# A nanobody against a bacterial four-helix bundle

The target, a bacterial four-helix bundle protein, has the sequence: MSATKLKSYRDLEIWKMARELVVVVHKMTLEKLPKFEMYEEGSQIRRSSKSISSNIVEGYGRSRYKNDYIKFLTYALASRDETRDHIEMLYETGSLSDKDLFENLRKRYDVLGRSINNFRQRIITSFLSPDVNVRNGDE

The starting nanobody has the sequence: QVQLVESGGALVQPGGSLRLSCAASGFTAISNGMRWYRQAPGKEREWVAGMSKGGRYTSYEDSVKGRFTISRDDARNTVYLQMNSLKPEDTAVYYCNVDLGRDYWGQGTQVTVSS

Predicted structure:
Amino acid sequence: MSATKLKSYRDLEIWKMARELVVVVHKMTLEKLPKFEMYEEGSQIRRSSKSISSNIVEGYGRSRYKNDYIKFLTYALASRDETRDHIEMLYETGSLSDKDLFENLRKRYDVLGRSINNFRQRIITSFLSPDVNVRNGDE
Amino acid sequence: QVQLVESGGALVQPGGSLRLSCAASGFTAISNGMRWYRQAPGKEREWVAGMSKGGRYTSYEDSVKGRFTISRDDARNTVYLQMNSLKPEDTAVYYCNVDLGRDYWGQGTQVTVSS
């Protein structure tokens, strides 16, 4: 394998899962909710779903610093919890009436949360190489 | 046994008010999302209003927002729909709904707004 082959946050399964869900949530807020939700829970869930993805990206960009990576993955989990709470509230009030979509989103966010947590645990238990993490070397 | 019983439907003039009740039994209403639907003659049943579990969030269909208010009485295990400034287009059978793994519906209560 060439040492120059790029690695990217786009290779992360948690990122792929989060990005798929951003698109599904976006479409749901435009097509499956009453118009008023555009500026209410629809707006909030679009933002929180994107925050999961952007926190994964931010954590990856800081991955040479173990504590920073862990911190942003923790933020991603919090954003996932927020997104799940929005989905539940939308269904409980009846603004989202499509039960199959609700159940699908609920399951996929549960899987995403477990995947992010498992990934974060592997980072917690891993040891970063000195070449990748100059700041860990200063510790 | 899970049951939902709606009441309070009546004939009322435009601009009038009514309060509908949904008495729940076999489950705790405050622990669940509770919704009101309505069905006008020749139309499909449509969502009107809802309350999240714990009552922390309420939402309303655009045409009723500002006129209808969903509320609850935990001691009576009952959810209400206060309907103000009623219009002829509010004429429908009103249904209470909860999902406890499957949807449960009451028998409905007729609201007629006519001069």

The site combines helical residues of the target, including Phe36, Glu37, Glu41, Met89, Tyr91, Glu92, Thr93 and Lys99, with loop residues such as Pro34, Gly94 and Ser95. The binder meets it with all three CDR loops and with framework residues, notably Trp47. Numbering runs sequentially along each chain and follows no antibody scheme.

All structures and binding effects here are computed predictions, not experimental findings. Each candidate makes one or more substitutions in the working design, the best binder so far, and is compared with it.

## The CDR3 rim and the CDR2 contacts

The Arg102Glu variant is predicted to bind much less strongly than the working design. The binder's Arg102, in CDR3, only grazes the target's Lys99, and with glutamate there the model finds no convincing way to dock the binder. An acid near a lysine looks attractive, so the contacts do not explain this result. One possibility is that extra negative charge is unwelcome beside the binder's own Asp99 and Asp103.

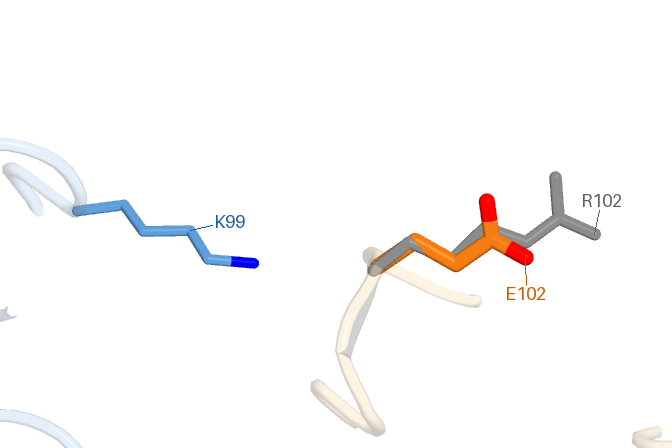
Arg102Glu is overlaid on the working design's pose near the target's Lys99, with the old side chain in gray, the new one in orange and target residues in blue. Dashes in these pictures mark polar contacts in a single prediction; the description keeps to bonds found in a majority of the models.

For the candidate combining Gly50Tyr, Met51Arg and Ser59Ala in CDR2, the predicted result is a large loss of binding, with no reliable pose. In the working design, Gly50 brushes the target's Thr93, and Met51 brushes Glu92 and Thr93. The binder's Ser59 rests on the target's Phe36 and hydrogen-bonds to Thr93 and Ser95. Alanine cannot make those side-chain bonds, and tyrosine may crowd the interface, but these effects cannot be separated.

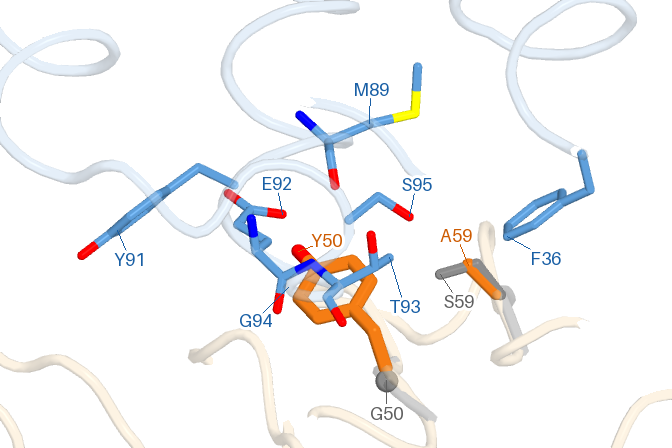
Ser59Ala and Gly50Tyr are overlaid on the working pose, with the target's Phe36, Thr93 and Ser95.

Carrying Lys53Tyr alone, the binder is predicted to be severely impaired. Lys53, in CDR2, lies against the target's Glu92 and hydrogen-bonds to it through its own backbone. Tyrosine could in principle keep that bond, yet no dependable complex emerges. A flexible, positive side chain probably suits this acidic neighborhood better than a rigid ring.

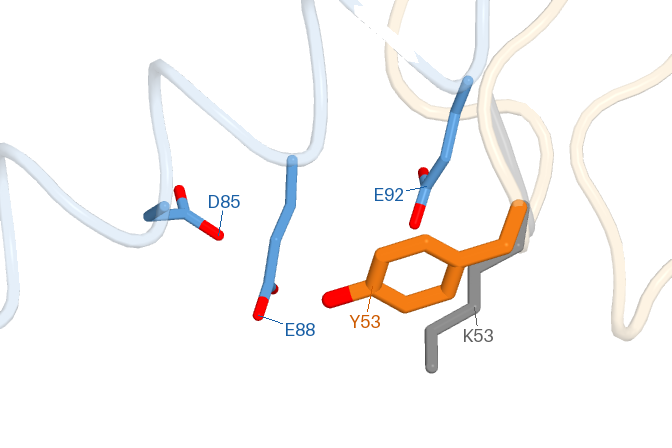
Lys53Tyr is overlaid on the working pose beside the target's Asp85, Glu88 and Glu92.

## Around the target's Tyr91, Glu92 and Thr93

Should the binder carry Gly33Arg, Arg35Lys and Asp99Ser, its affinity is expected to fall sharply. In CDR1, Gly33 skims the target's Glu92, while Arg35 hydrogen-bonds to the backbone of Tyr91 and Glu92. In CDR3, Asp99 packs against and hydrogen-bonds to the target's Tyr91 and forms a salt bridge with Lys99. The variant has no settled pose. Lysine lacks arginine's broad array of hydrogen-bond donors and serine cannot form a salt bridge, so either could contribute, as could new bulk at position 33.

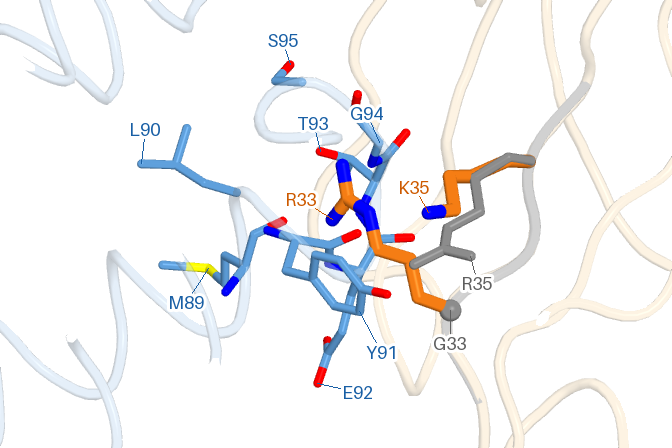
Gly33Arg and Arg35Lys are overlaid on the working pose against the target's Met89 through Ser95.

The candidate with Gly50Leu, Tyr57Asn and Asp99Met is predicted to bind far more weakly, and it cannot be placed with confidence. The binder's Tyr57, in CDR2, hydrogen-bonds to the target's Glu37 and lies across Glu41, Met89 and Thr93, a span that asparagine is likely too short to cover. Methionine also removes the charge paired with the target's Lys99, and leucine adds bulk near Thr93.

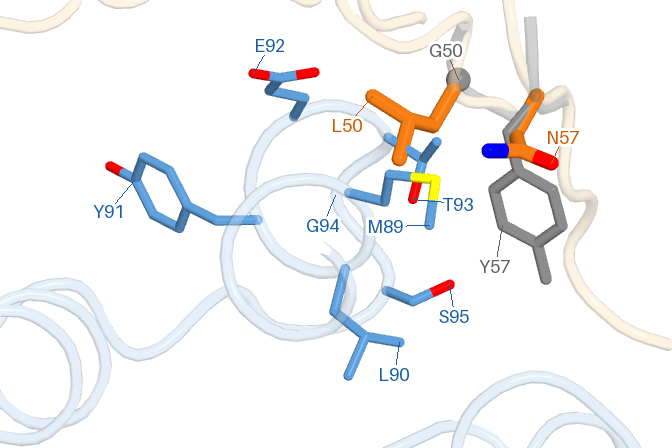
Tyr57Asn and Gly50Leu are overlaid on the working pose, with the target's Met89, Glu92 and Thr93.

With Ser59Gly, Asp99Glu and Arg102Ser together, the prediction is a heavy loss relative to the working design, and the docking is uncertain. Glycine removes the side chain that meets the target's Phe36, Thr93 and Ser95. Glutamate keeps the charge at position 99, but its extra carbon may misplace it against the target's Tyr91 and Lys99. Arg102 makes little contact, though its removal cannot be assumed harmless.

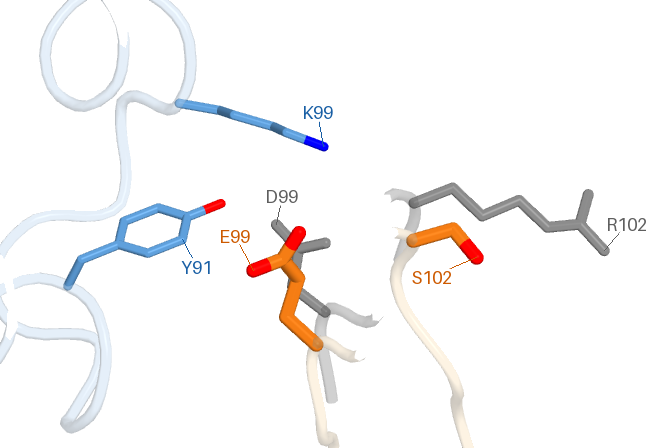
Asp99Glu and Arg102Ser are shown with the target's Tyr91 and Lys99.

Carrying just Gly50Asn, the binder is greatly impaired in modelled binding. The glycine's light touch on the target's Thr93 gives way to no stable arrangement at all. Since this substitution stands alone, it suggests that position 50 has no room for even a modest side chain, a reading consistent with the tyrosine and leucine candidates.

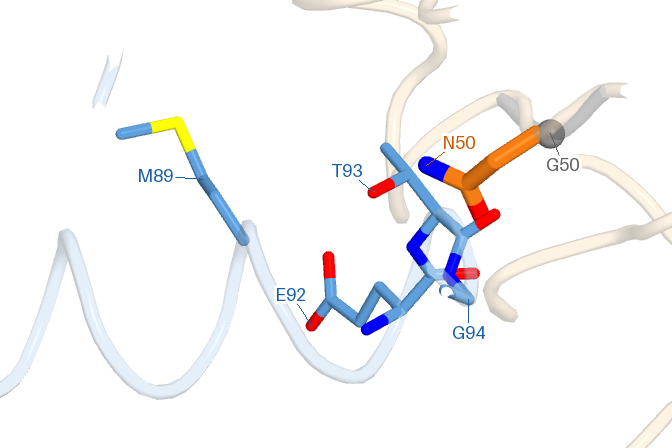
Gly50Asn is overlaid on the working pose near the target's Met89, Glu92, Thr93 and Gly94.

Should the binder carry Ser52Tyr and Lys53Tyr, its predicted affinity drops steeply, with no credible pose. Ser52, in CDR2, sits at the edge of contact with the target's Glu92 and Thr93, where a ring may not fit. However, Lys53Tyr gives a similar result alone, so this pair says little about position 52.

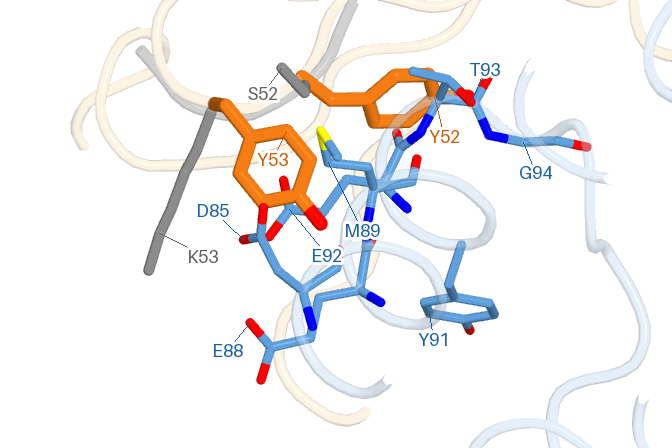
Lys53Tyr and Ser52Tyr are overlaid on the working pose, with the target's Asp85, Glu88, Glu92 and Thr93.

The variant with Arg35Ser, Ser52Asn and Gly101Leu is expected to bind much less well, and its position on the target is unresolved. Serine is likely too short to reach the target backbone that Arg35 holds, and asparagine enlarges position 52. The binder's Gly101 makes a backbone hydrogen bond to the target's Lys99, which leucine might disturb by restricting the shape of CDR3.

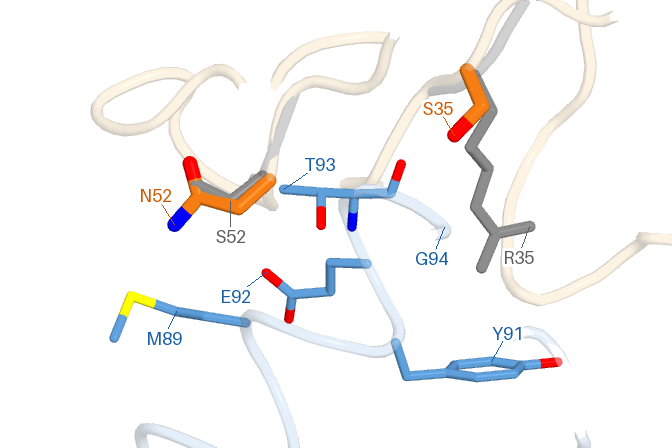
Arg35Ser and Ser52Asn are overlaid on the working pose beside the target's Tyr91, Glu92 and Thr93.

## CDR2 and the target's glutamates

For Tyr57Asn, Ser59Asp and Asp99Asn, the computed result is a large loss, without a trustworthy complex. Position 57 gives up its ring against the target's Glu41, Met89 and Thr93, and position 99 gives up the charge that pairs with Lys99. Aspartate at position 59 also brings an acid toward the target's Glu37 and Glu40, where repulsion is plausible.

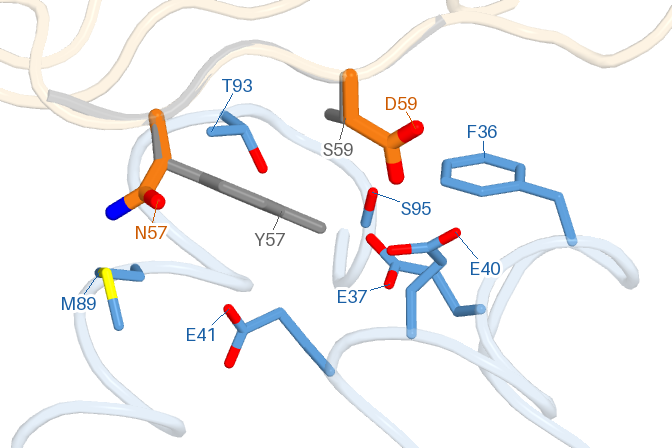
Tyr57Asn and Ser59Asp are overlaid on the working pose, with the target's Phe36, Glu37, Glu40 and Glu41.

Carrying Gly33Asp, Ser52Glu and Tyr57Gly, the binder is predicted to be much weaker and finds no consistent pose. Both new acids replace small residues that lie close to the target's Glu92, so like charges may clash. Glycine meanwhile removes every side-chain contact of Tyr57.

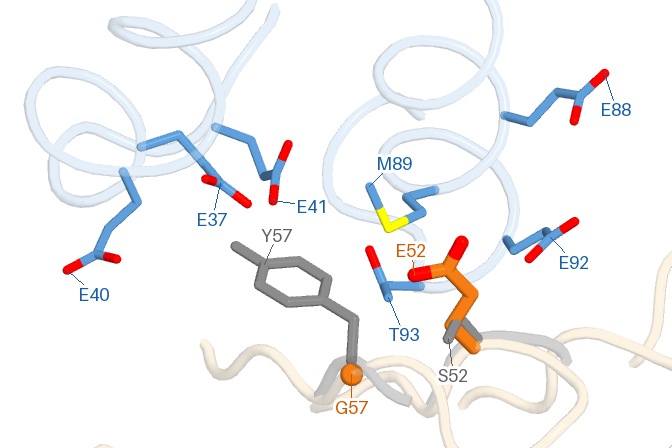
Tyr57Gly and Ser52Glu are overlaid on the working pose among the target's Glu37, Glu41, Met89 and Glu92.

Should the binder carry Met34Leu, Ser52Glu and Ser59Asp, its affinity is expected to decline greatly, and again the docking is unreliable. Met34, in CDR1, has only marginal contact with the target's Glu92, and leucine is a conservative replacement. The two acids, facing an already acidic surface, are the likelier cause, though neither is tested alone.

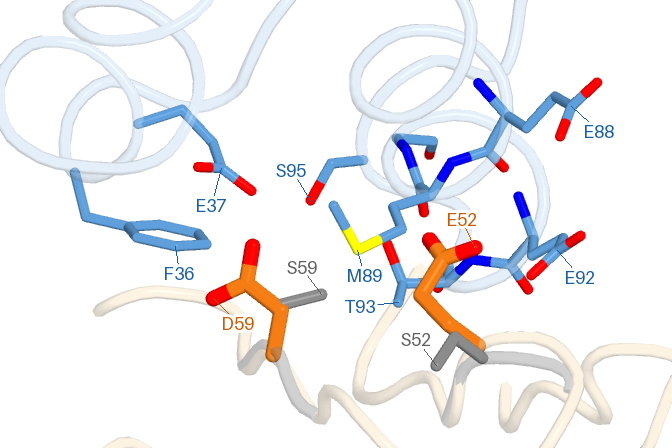
Ser59Asp and Ser52Glu are overlaid on the working pose near the target's Phe36, Glu37, Glu92 and Thr93.

## CDR1, CDR3 and the surroundings of Tyr91

The Arg35His and Ser52Thr variant is predicted to bind far less strongly, with no well-defined pose. Histidine is shorter than arginine and usually neutral, so it may miss the backbone of the target's Tyr91 and Glu92. Threonine adds only a methyl group, but that could matter if space beside the target's Glu92 and Thr93 is tight.

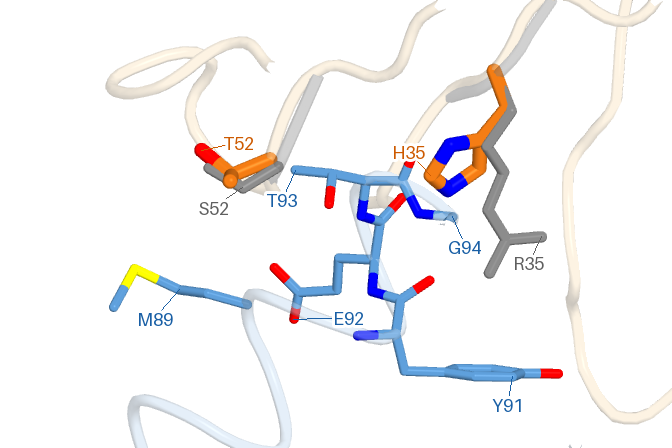
Arg35His and Ser52Thr are overlaid on the working pose, with the target's Tyr91, Glu92 and Thr93.

For Gly54Tyr with Asp103Glu, the predicted result is a gain in binding, and this candidate becomes the working design. Position 54, in CDR2, makes no lasting target contact before or after. In CDR3, Asp103 has none either, whereas the longer Glu103 just reaches the target's Tyr91 and Lys99. Elsewhere, the binder's Arg35 now packs against Tyr91, while its Asp62 loses contact with Phe36. The binder may be seated slightly differently, but these small shifts do not show which substitution helps.

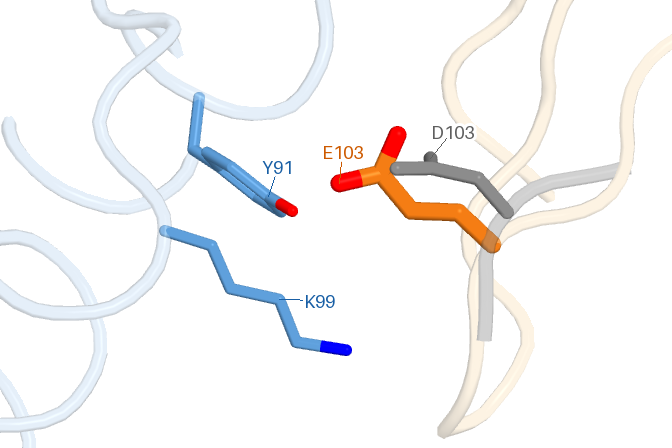
Asp103Glu is shown with the target's Tyr91 and Lys99.

Carrying Arg35Met, the binder is strongly impaired in predicted binding relative to this new working design, and no confident placement remains. Methionine is long and might still pack against the target's Tyr91, but it cannot replace arginine's hydrogen bonds to the backbone of Tyr91 and Glu92. This single substitution points to the guanidinium group as the important feature, in keeping with the lysine, serine and histidine candidates.

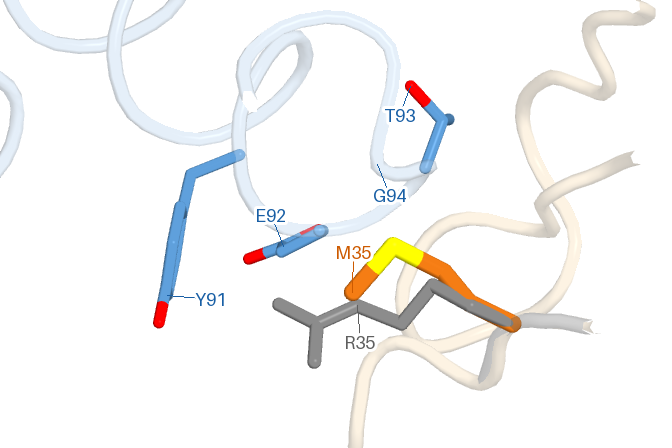
Arg35Met is overlaid on the working pose beside the target's Tyr91, Glu92, Thr93 and Gly94.

## CDR2 across the target's Phe36 to Glu41

Should the binder carry Arg35Asn and Tyr57His, its modelled affinity falls a long way, and no clear pose is found. Asparagine can donate hydrogen bonds but probably lacks the reach of Arg35. Histidine may not preserve Tyr57's bond to the target's Glu37 or its packing on Glu41 and Thr93. Losing Arg35 could account for the whole result.

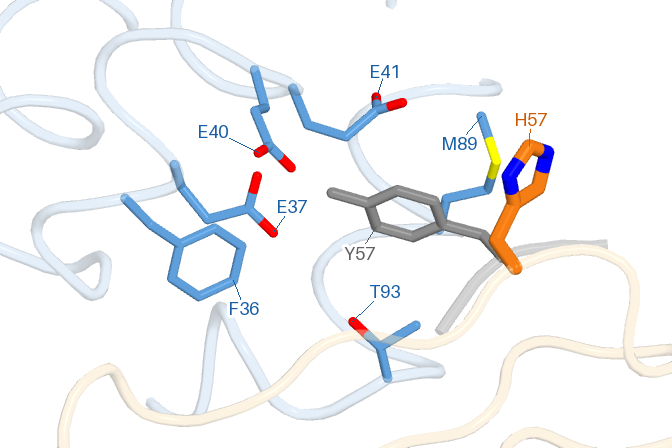
Tyr57His is overlaid on the working pose, with the target's Glu37, Glu40, Glu41 and Thr93.

The Tyr57Arg variant is predicted to bind more strongly, and it becomes the working design. Where tyrosine offers a hydrogen bond to the target's Glu37, arginine forms salt bridges with Glu37, Glu40 and Glu41. It also packs against Glu41, Met89 and Thr93. The binder's Arg56 settles onto the target's Met89, while Ser59 loses its hydrogen bond to Thr93. Arginine seems to supply both the reach that asparagine, glycine and histidine lack and a charge that complements the glutamate cluster.

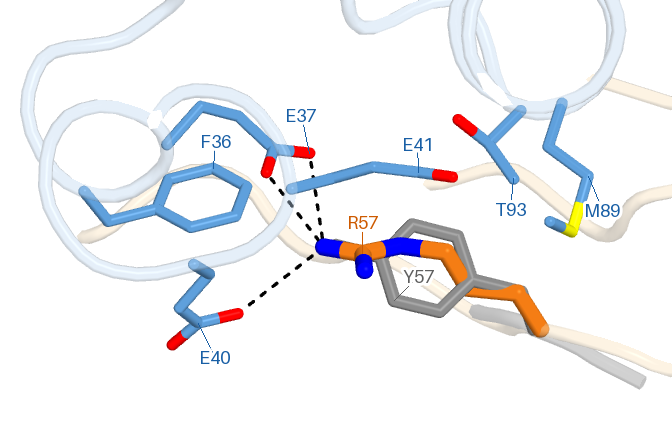
Tyr57Arg is shown among the target's Glu37, Glu40, Glu41, Met89 and Thr93.

For Ser31Asn, Ser52Ala and Ser59Gln, the computed result is a gain over the working design, and all three are kept. Position 31, in CDR1, has no steady contact with the target either way. Ser52 by now packs against the target's Glu92, whereas alanine only brushes Met89, Glu92 and Thr93. Gln59 keeps serine's packing on the target's Phe36, adds packing on Thr93 and hydrogen-bonds to Glu40. The binder's Arg56 also gains a salt bridge with Glu92. Glutamine's longer, neutral side chain is a plausible contributor, but no candidate isolates it.

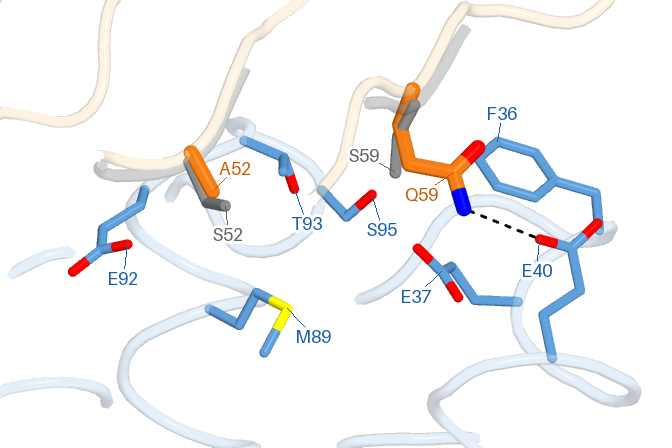
Ser59Gln and Ser52Ala are shown with the target's Phe36, Glu40, Met89, Glu92 and Thr93.

## The interface as a whole

The best design carries Ser31Asn, Ser52Ala, Gly54Tyr, Tyr57Arg, Ser59Gln and Asp103Glu. It is predicted to bind far better than the starting nanobody, with a confidently modelled interface.

Its sequence is: QVQLVESGGALVQPGGSLRLSCAASGFTAINNGMRWYRQAPGKEREWVAGMAKYGRRTQYEDSVKGRFTISRDDARNTVYLQMNSLKPEDTAVYYCNVDLGREYWGQGTQVTVSS

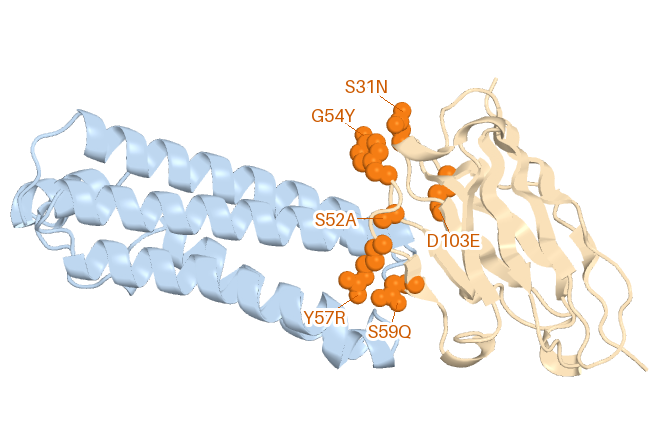
The whole final complex is shown with the target in pale blue, the binder in pale orange and the side chains that differ from the start as orange spheres.

The predictions favor long, positive side chains in CDR2, facing the target's acids. The binder's Arg57 pairs with Glu37, Glu40 and Glu41, its Arg56 pairs with Asp85 and Glu92, and its Lys53 lies against Glu92. They also favor arginine at position 35, holding the backbone of the target's Tyr91 and Glu92.

Around these anchors, the binder's Trp47 provides a large aromatic surface for the target's Pro34, Phe36, Thr93 and Gly94. Its neutral, polar Gln59 reaches Glu40 and, like its Asp62, packs against Phe36, while its framework Tyr37 hydrogen-bonds to Ser97. The binder's Asp99 and Gly101 engage the target's Lys99, and both look worth keeping, although neither is varied alone.

The predictions argue against enlarging Gly50, putting tyrosine at position 53, replacing Arg35 or reversing the charge of Arg102. More tentatively, because the evidence comes from combined substitutions, they favor a small residue at position 52, a long one at 57, and no acids at 33, 52 or 59.